Student: The target is a Roadblock/LAMTOR2 domain-containing protein from Halobacteriovorax, with this sequence: MVLFTLENLPKLAHEFFCEVADLSQLTNSSLFLCRSDGVPLYVKNELNSDFDDASVGALLGGVWQAARAMASFIPESSLGEEYRLSFDTSDKGIYIVPIDLSGEEVYLGLIYFNEVNPGMVKAKLRDLSWRLQEFWSLVNIKEDKSNANLFNNITDEEMDNLFAATIQ

The starting minibinder is: MNILQLAKRVAQALSALFDLIAGKEPDEKKLIKNGRELIELAEDLEAEKESGDDDDDDDDDDDDDEDDDFSFTLEKD

Co-folded model of the target and the binder:
Amino acid sequence: MVLFTLENLPKLAHEFFCEVADLSQLTNSSLFLCRSDGVPLYVKNELNSDFDDASVGALLGGVWQAARAMASFIPESSLGEEYRLSFDTSDKGIYIVPIDLSGEEVYLGLIYFNEVNPGMVKAKLRDLSWRLQEFWSLVNIKEDKSNANLFNNITDEEMDNLFAATIQ
Amino acid sequence: MNILQLAKRVAQALSALFDLIAGKEPDEKKLIKNGRELIELAEDLEAEKESGDDDDDDDDDDDDDEDDDFSFTLEKD
């Protein structure tokens, strides 16, 4: 297992958001990928506002923890389930989607203004979260190759060639 | 601290964020303070699942009537 520390996770996030993801629909918005403690891993700020990423990340982390605490009081059997957070006003909003990256709990947050169809940007954020989880899973499959070779009869060289072209 | 008061604090913190982005409030240290406060209140709320040890901390009703029209929703998959 490769240790995916704070340094590795931001690098992989940048690779995903810069080379794989389609962010063209997220205009007039600010996109955050943060650890659950509020440490930002990736930020794309398309708002006409200059703010400190760490300060906003810290706030969104607190908002997220509060949301989880409130969700824990919902009387359903799914107390461990993750909830998405929507905060909407007439002309602006915040949408937060939790992501499990192989045991690392992160969230993807969007701050948006003057969106004609907030449902579309929320759907896009959910799609990005699914694609990031897929991307992350492919990296973890590469790191598990010796066990996979024992059971799946795939050579280490074939697995490395698949991921070497992707990771560069 | 109860669920309704925590939700009010979340809404207040998000309103302050929007004010900062709109250029109405340049005080970024408020964001960090609000975020840390929300974490502490969330932990207090979870500790209170057994009934209200921290209800005295709920006396900060002073910043009430500033609620704009908003929708706050928690969704399941």
């Amino acid at each position: 297992m490769v240790l995916f520390t704070l340094e590795n996770l931001p690098k992989l996030a940048h690779e995903f958001f810069c080379e794989v993801a389609d962010l063209s629909q997220l205009t007039n918005s600010s996109l955050f990928l943060c650890r659950s403690d509020g440490v930002p891993l990736y930020v794309k700020n398309e708002l006409n506002s200059d703010f400190d990423d760490a300060s906003v990340g810290a706030l969104l982390g607190g908002v997220w923890q509060a949301a989880r605490a409130m969700a824990s009081f919902i009387p359903e059997s799914s107390l461990g389930e993750e909830y998405r957070l929507s905060f909407d006003t007439s002309d602006k909003g915040i949408y937060i989607v939790p992501i499990d990256l192989s045991g690392e709990e992160v969230y993807l947050g969007l701050i948006y203004f003057n969106e004609v169809n907030p449902g579309m940007v929320k759907a896009k954020l959910r799609d990005l979260s699914w694609r990031l989880q897929e991307f992350w899973s492919l990296v973890n499959i590469k790191e598990d190759k010796s066990n996979a070779n024992l059971f799946n009869n795939i050579t280490d060289e074939e697995m490395d060639n698949l991921f070497a072209a992707t990771i560069q | 601290m109860n669920i309704l008061q925590l939700a009010k604090r979340v809404a207040q913190a998000l309103s302050a964020l929007f004010d900062l982005i709109a250029g109405k409030e340049p005080d970024e240290k408020k964001l960090i303070k609000n975020g840390r406060e929300l974490i502490e209140l969330a932990e207090d709320l979870e500790a209170e699942k057994e009934s209200g040890d921290d209800d005295d901390d709920d006396d900060d009703d002073d910043d009430d009537d500033e609620d704009d029209d908003f929708s706050f929703t928690l969704e399941k998959d």

Tutor: The structures and binding effects we discuss all come from computation, not measurement.

Student: The first step is L to F at position 38, in the binder's second helix, where leucine rests against the target's G62 and V63. Does that strengthen, weaken or preserve predicted binding?

Tutor: It weakens it greatly, by this estimate, and no reliable bound structure emerges. Glycine lets a neighbouring helix come very close, so there may be too little room for a rigid ring. The starting design remains our template, the best design so far.

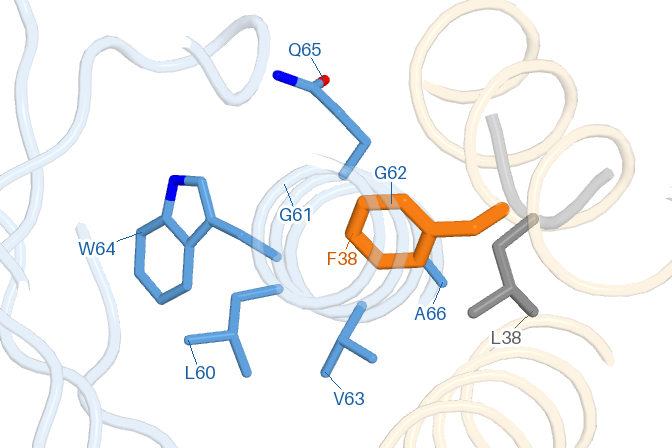
L to F at binder position 38, overlaid on the template's pose near target G62 and V63, with the old side chain gray, the new one orange and target residues blue. These views use one predicted model apiece and draw its polar contacts as dashes; the text goes by what most predictions agree on, which may be fewer bonds.

Student: In the same helix, G35 only grazes the target's A58, L59 and G62. Is the version with G to V at position 35 predicted to bind better?

Tutor: No, it is predicted to be a far poorer binder, with no dependable placement on the target. Valine's branches probably push the helices apart. Few contacts need not mean spare room.

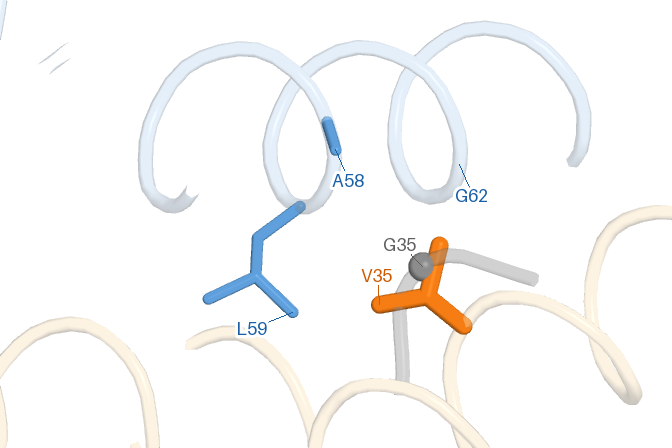
G to V at binder position 35, with target A58, L59 and G62.

Student: F18, in the binder's first helix, lies against the target's F87, K92, G93, I94 and F113. How does binding shift, if at all, with F to L at position 18?

Tutor: It hardly shifts in the prediction, so the template keeps phenylalanine. Leucine reaches the same residues, with small adjustments nearby, such as binder L17 meeting target I94. This largely hydrophobic pocket apparently does not require an aromatic ring.

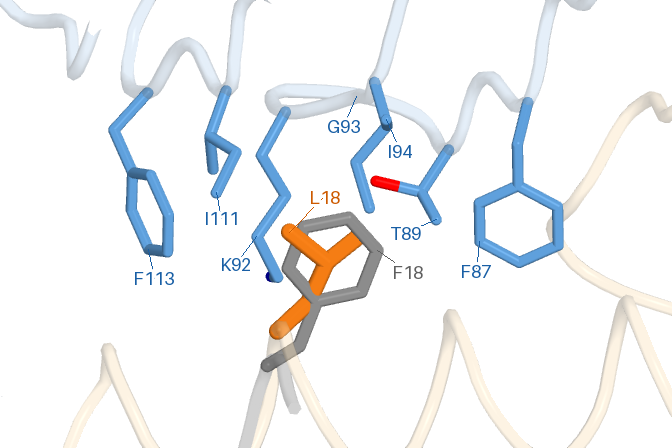
F to L at binder position 18, with target F87, I94 and F113.

Student: Is A to Y at position 42 favourable? That second-helix alanine sits against the target's Q65.

Tutor: No, it is predicted to be strongly unfavourable, and the model cannot settle on a complex. Tyrosine is likely too bulky for a spot so near the target's helix.

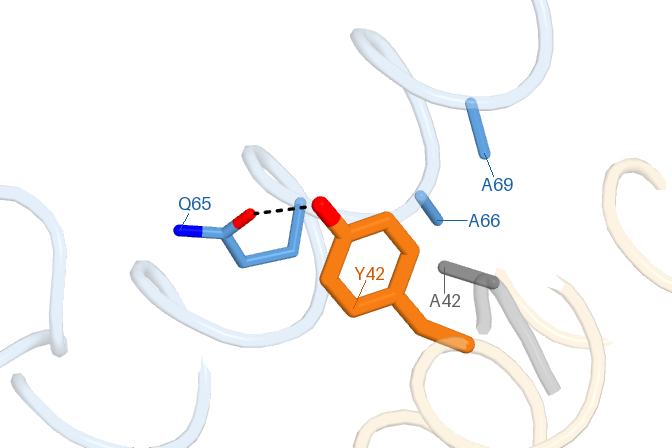
A to Y at binder position 42, with target Q65, A66 and A69.

Student: F70, in the loop just before the binder's strand, touches the target's F87. What is your estimate for F to Y at position 70?

Tutor: It strengthens binding, by this estimate, and Y70 enters the template. The ring still lies against target F87. The added hydroxyl might suit a partly exposed position, but no new interaction appears to explain the gain.

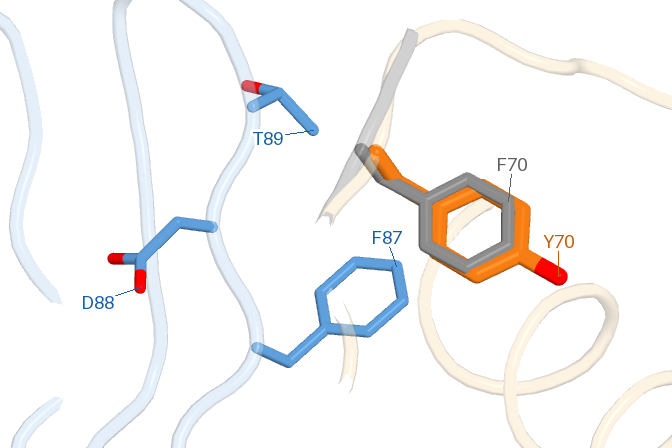
F to Y at binder position 70, with target F87, D88 and T89.

Student: L20, in the binder's first helix, brushes the target's S49 and F51. Does L to F at position 20 make a better binder than the new template?

Tutor: No, they are predicted to be on par, so leucine stays. The ring packs against target F51, and binder F18 reaches target I111. However, binder E28 loses its contact with target F51, and binder L31 with target V56, so the gains and losses may cancel.

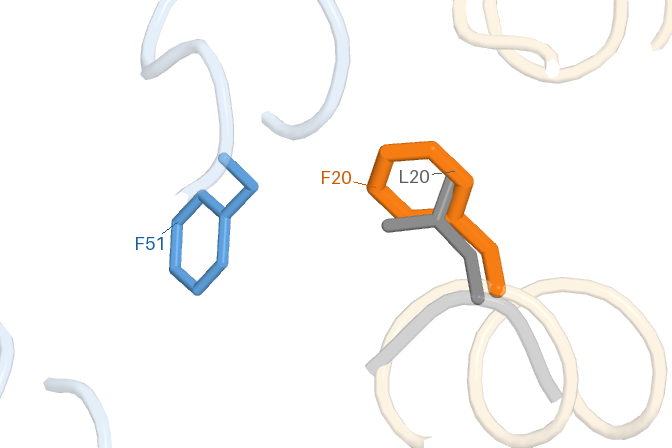
L to F at binder position 20, with target F51.

Student: L74, in the binder's strand, contacts the target's A67, M70, A71, Y83 and L85. Which way does binding move with L to P at position 74?

Tutor: Predicted binding shifts sharply downward, leaving no trustworthy bound arrangement. In the template, this strand pairs with a target strand through backbone hydrogen bonds. Proline probably distorts that pairing while also removing leucine's reach into a hydrophobic patch.

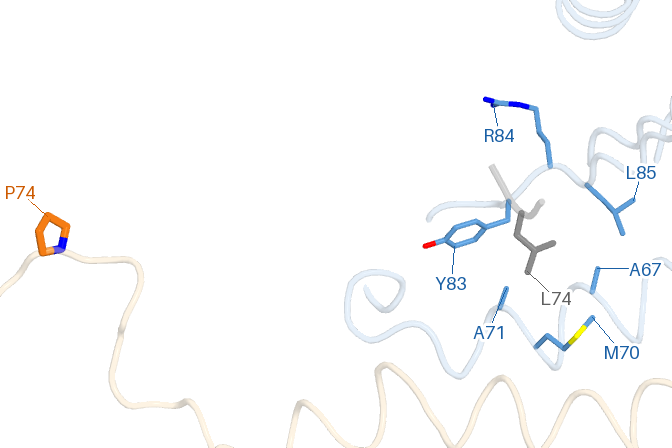
L to P at binder position 74, overlaid on the template's pose near target M70, Y83 and L85.

Student: A13, in the binder's first helix, makes only slight contact with the target's L59. Would A to R at position 13 be a favourable substitution?

Tutor: No, it is computed to be very unfavourable. Arginine does pack against target L59, while binder L45 loses touch with target M70. Those changes hardly explain so large a drop, though a long, charged side chain may be awkward beside this nonpolar surface.

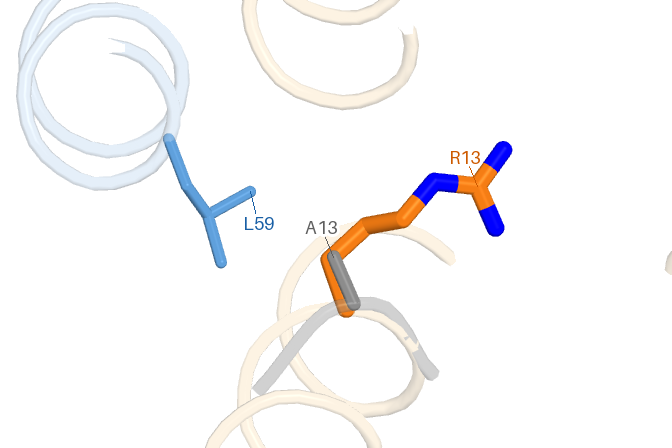
A to R at binder position 13, with target L59.

Student: Back to binder F18, in its pocket by the target's F87, I94 and F113. Does F to N at position 18 strengthen, weaken or preserve binding?

Tutor: It weakens it severely, by this estimate, and the binder's placement becomes uncertain. Since leucine is tolerated, losing the ring is unlikely to be the cause. More likely, a small polar amide fills the pocket poorly and gives up water without finding hydrogen-bond partners.

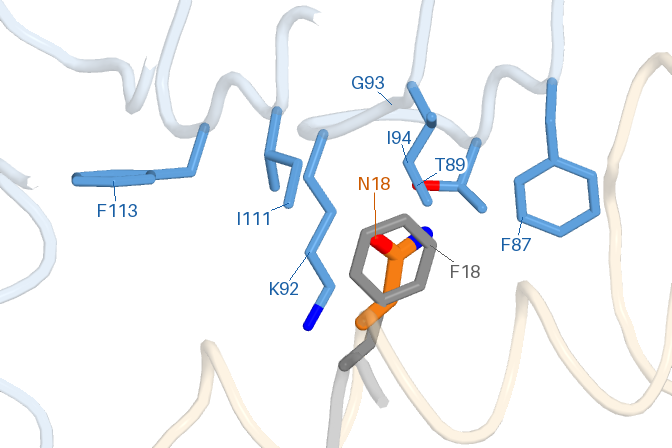
F to N at binder position 18, with target F87, I94 and F113.

Student: The binder's terminal residue, D77, only skims the target's R84 in the current template. Is the version with D to N at position 77 a better binder?

Tutor: Yes, it is predicted to be better, and N77 joins Y70 in the template. Asparagine makes a backbone hydrogen bond with target E82, hydrogen-bonds to R84, and packs against both as well as Y83 and P98. Binder K76 gains a backbone hydrogen bond to target R84, although binder L74 loses target A67. Removing a negative charge near the target's E81 and E82 plausibly lets the tail settle and extend the strand pairing.

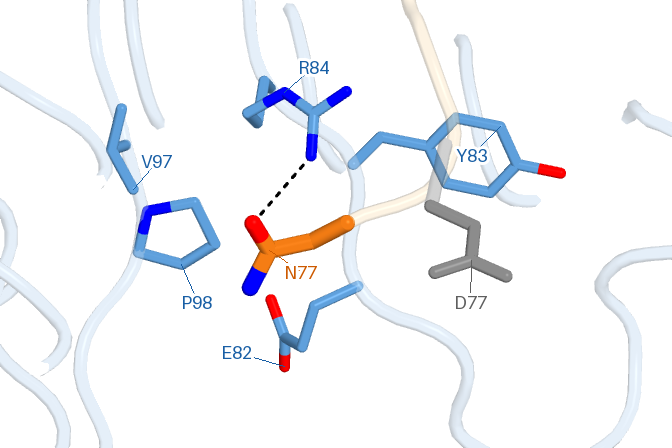
D to N at binder position 77, with target E82, Y83, R84 and P98.

Student: How does binding shift with F to W at position 18, where phenylalanine touches the target's F87, K92, G93, I94 and F113?

Tutor: It shifts far downward in the prediction. Tryptophan keeps the other pocket contacts but loses target F87, while binder I21 and L45 stop packing on target S49 and M70, respectively. Taken with leucine and asparagine, this suggests a pocket that wants a hydrophobic side chain but has a size limit.

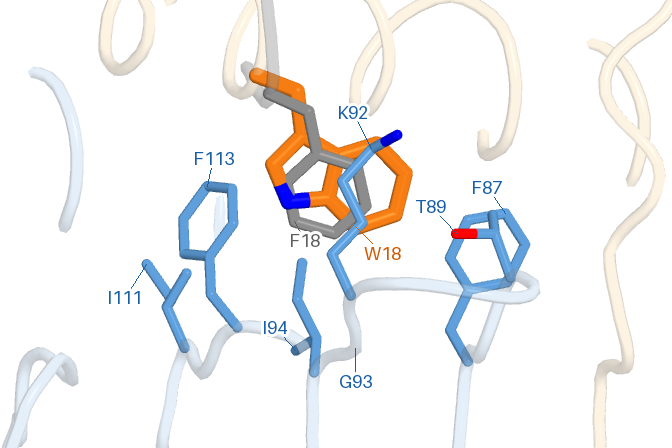
F to W at binder position 18, with target F87, I94 and F113.

Student: F72, in the binder's strand, nestles against the target's M70, L85 and F87. Is F to T at position 72 favourable?

Tutor: No, the prediction is strongly unfavourable. Threonine scarcely reaches target L85, S86 and F87, and binder A11 and N77 lose their contacts with target F87 and P98, respectively. Threonine generally suits strands, but here it seems to leave a hydrophobic space unfilled.

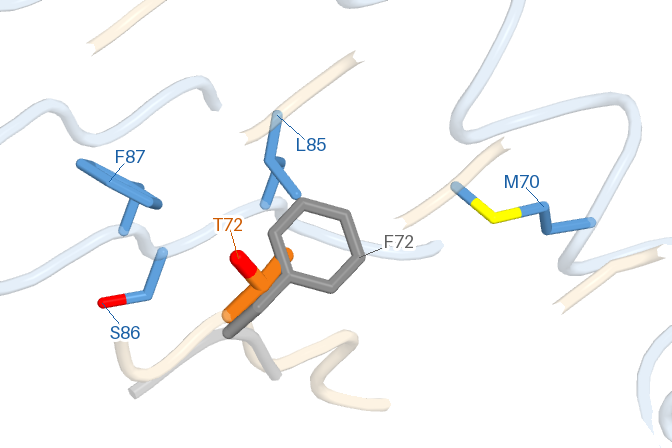
F to T at binder position 72, with target M70, L85, S86 and F87.

Student: What is your estimate for L to K at position 14? That first-helix leucine contacts the target's V63, F87 and I94.

Tutor: It weakens binding greatly, by this estimate. Lysine retains only target F87, and its neighbours rearrange: binder V10 trades target V63 for F87, while binder A11 and F18 both lose that ring. Burying a charge among these nonpolar residues is probably costly.

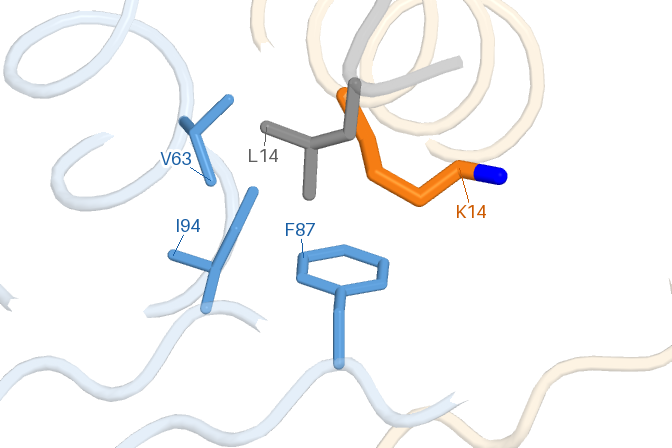
L to K at binder position 14, with target V63, F87 and I94.

Student: Returning to binder F72, against the target's M70, L85 and F87, does F to Y at position 72 give a better binder?

Tutor: No, it is predicted to be much poorer, and no convincing complex forms. The same substitution helps at binder position 70, but here the hydroxyl likely has neither room nor a polar partner. Alongside threonine, this points to a snug, nonpolar site.

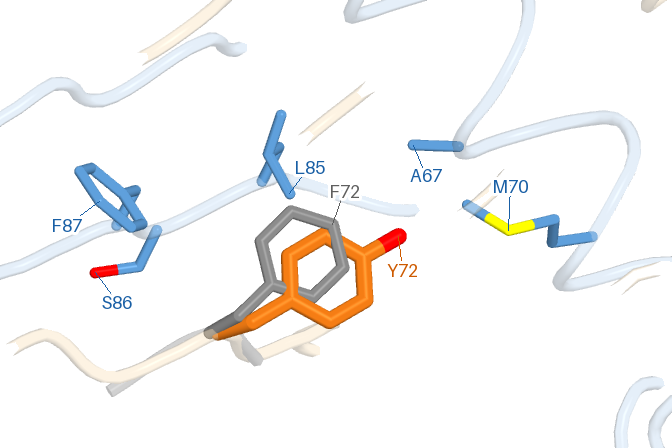
F to Y at binder position 72, with target M70, L85 and F87.

Student: L45, in the binder's second helix, lies against the target's A69, M70 and F73. How does binding respond to L to Y at position 45?

Tutor: Predicted binding shifts downward, clearly though less steeply than in the previous step. Tyrosine keeps only target A69, and binder K49 loses its hydrogen bond to the backbone of target S72. The ring seems unable to tuck in where leucine does.

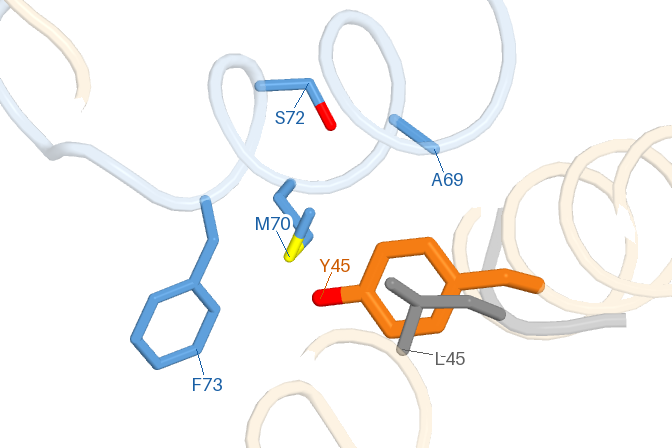
L to Y at binder position 45, with target A69, M70, S72 and F73.

Student: Binder L38 still rests on the target's G62 and V63. With Y70 and N77 now in the template, is L to F at position 38 favourable?

Tutor: No, it is again predicted to be highly unfavourable. This time there is a modelled complex, with the ring touching target L59, G62 and V63. Binder I21 rearranges its contacts, while binder E28 and L31 lose their packing on target F51 and S55, respectively. Crowding that displaces the helix would fit both attempts.

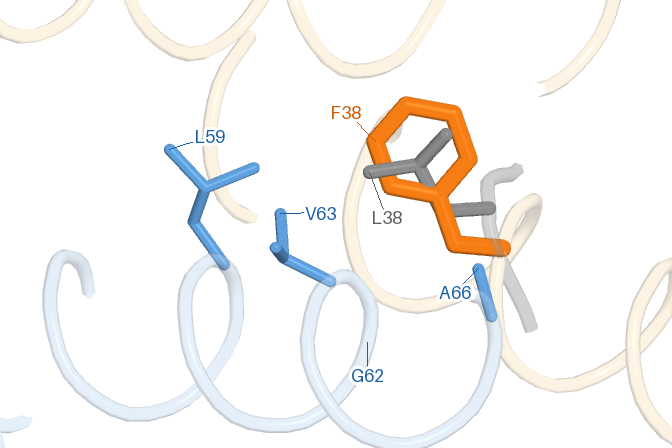
L to F at binder position 38, with target L59, G62, V63 and A66.

Student: Which design comes out best overall?

Tutor: The one carrying F to Y at position 70 and D to N at position 77. It is predicted to bind better than the start, with a confidently modelled interface: MNILQLAKRVAQALSALFDLIAGKEPDEKKLIKNGRELIELAEDLEAEKESGDDDDDDDDDDDDDEDDDYSFTLEKN

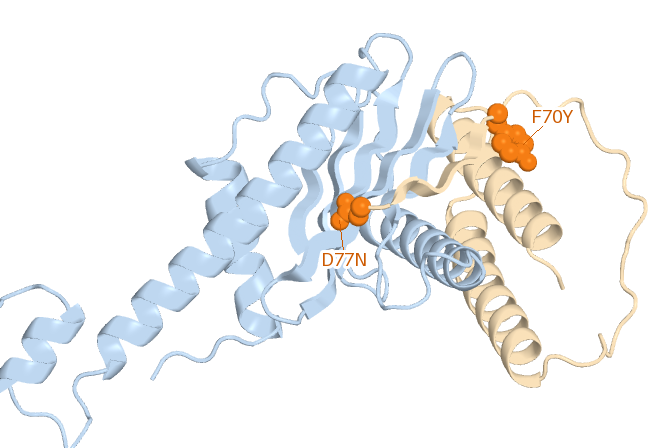
The final complex, with the target pale blue, the binder pale orange and the substituted side chains at binder positions 70 and 77 as orange spheres.

Student: So what does this target want from a binder?

Tutor: The predictions favour well-fitted hydrophobic side chains around the target's F87. On the binder, that means leucine at 14, phenylalanine or leucine at 18, and phenylalanine at 72. Along the target's helix, they favour small residues at binder positions 13, 35 and 42, and leucine over an aromatic ring at 38 and 45. Binder position 20 accepts leucine or phenylalanine.

They also favour a binder strand paired with the target's R84 to D88, with leucine at binder position 74, tyrosine just before the strand at 70, and neutral asparagine just after it at 77. They argue against proline in that strand, polar or charged groups in the hydrophobic pockets, and extra bulk where the fit is already close, even when it adds a contact.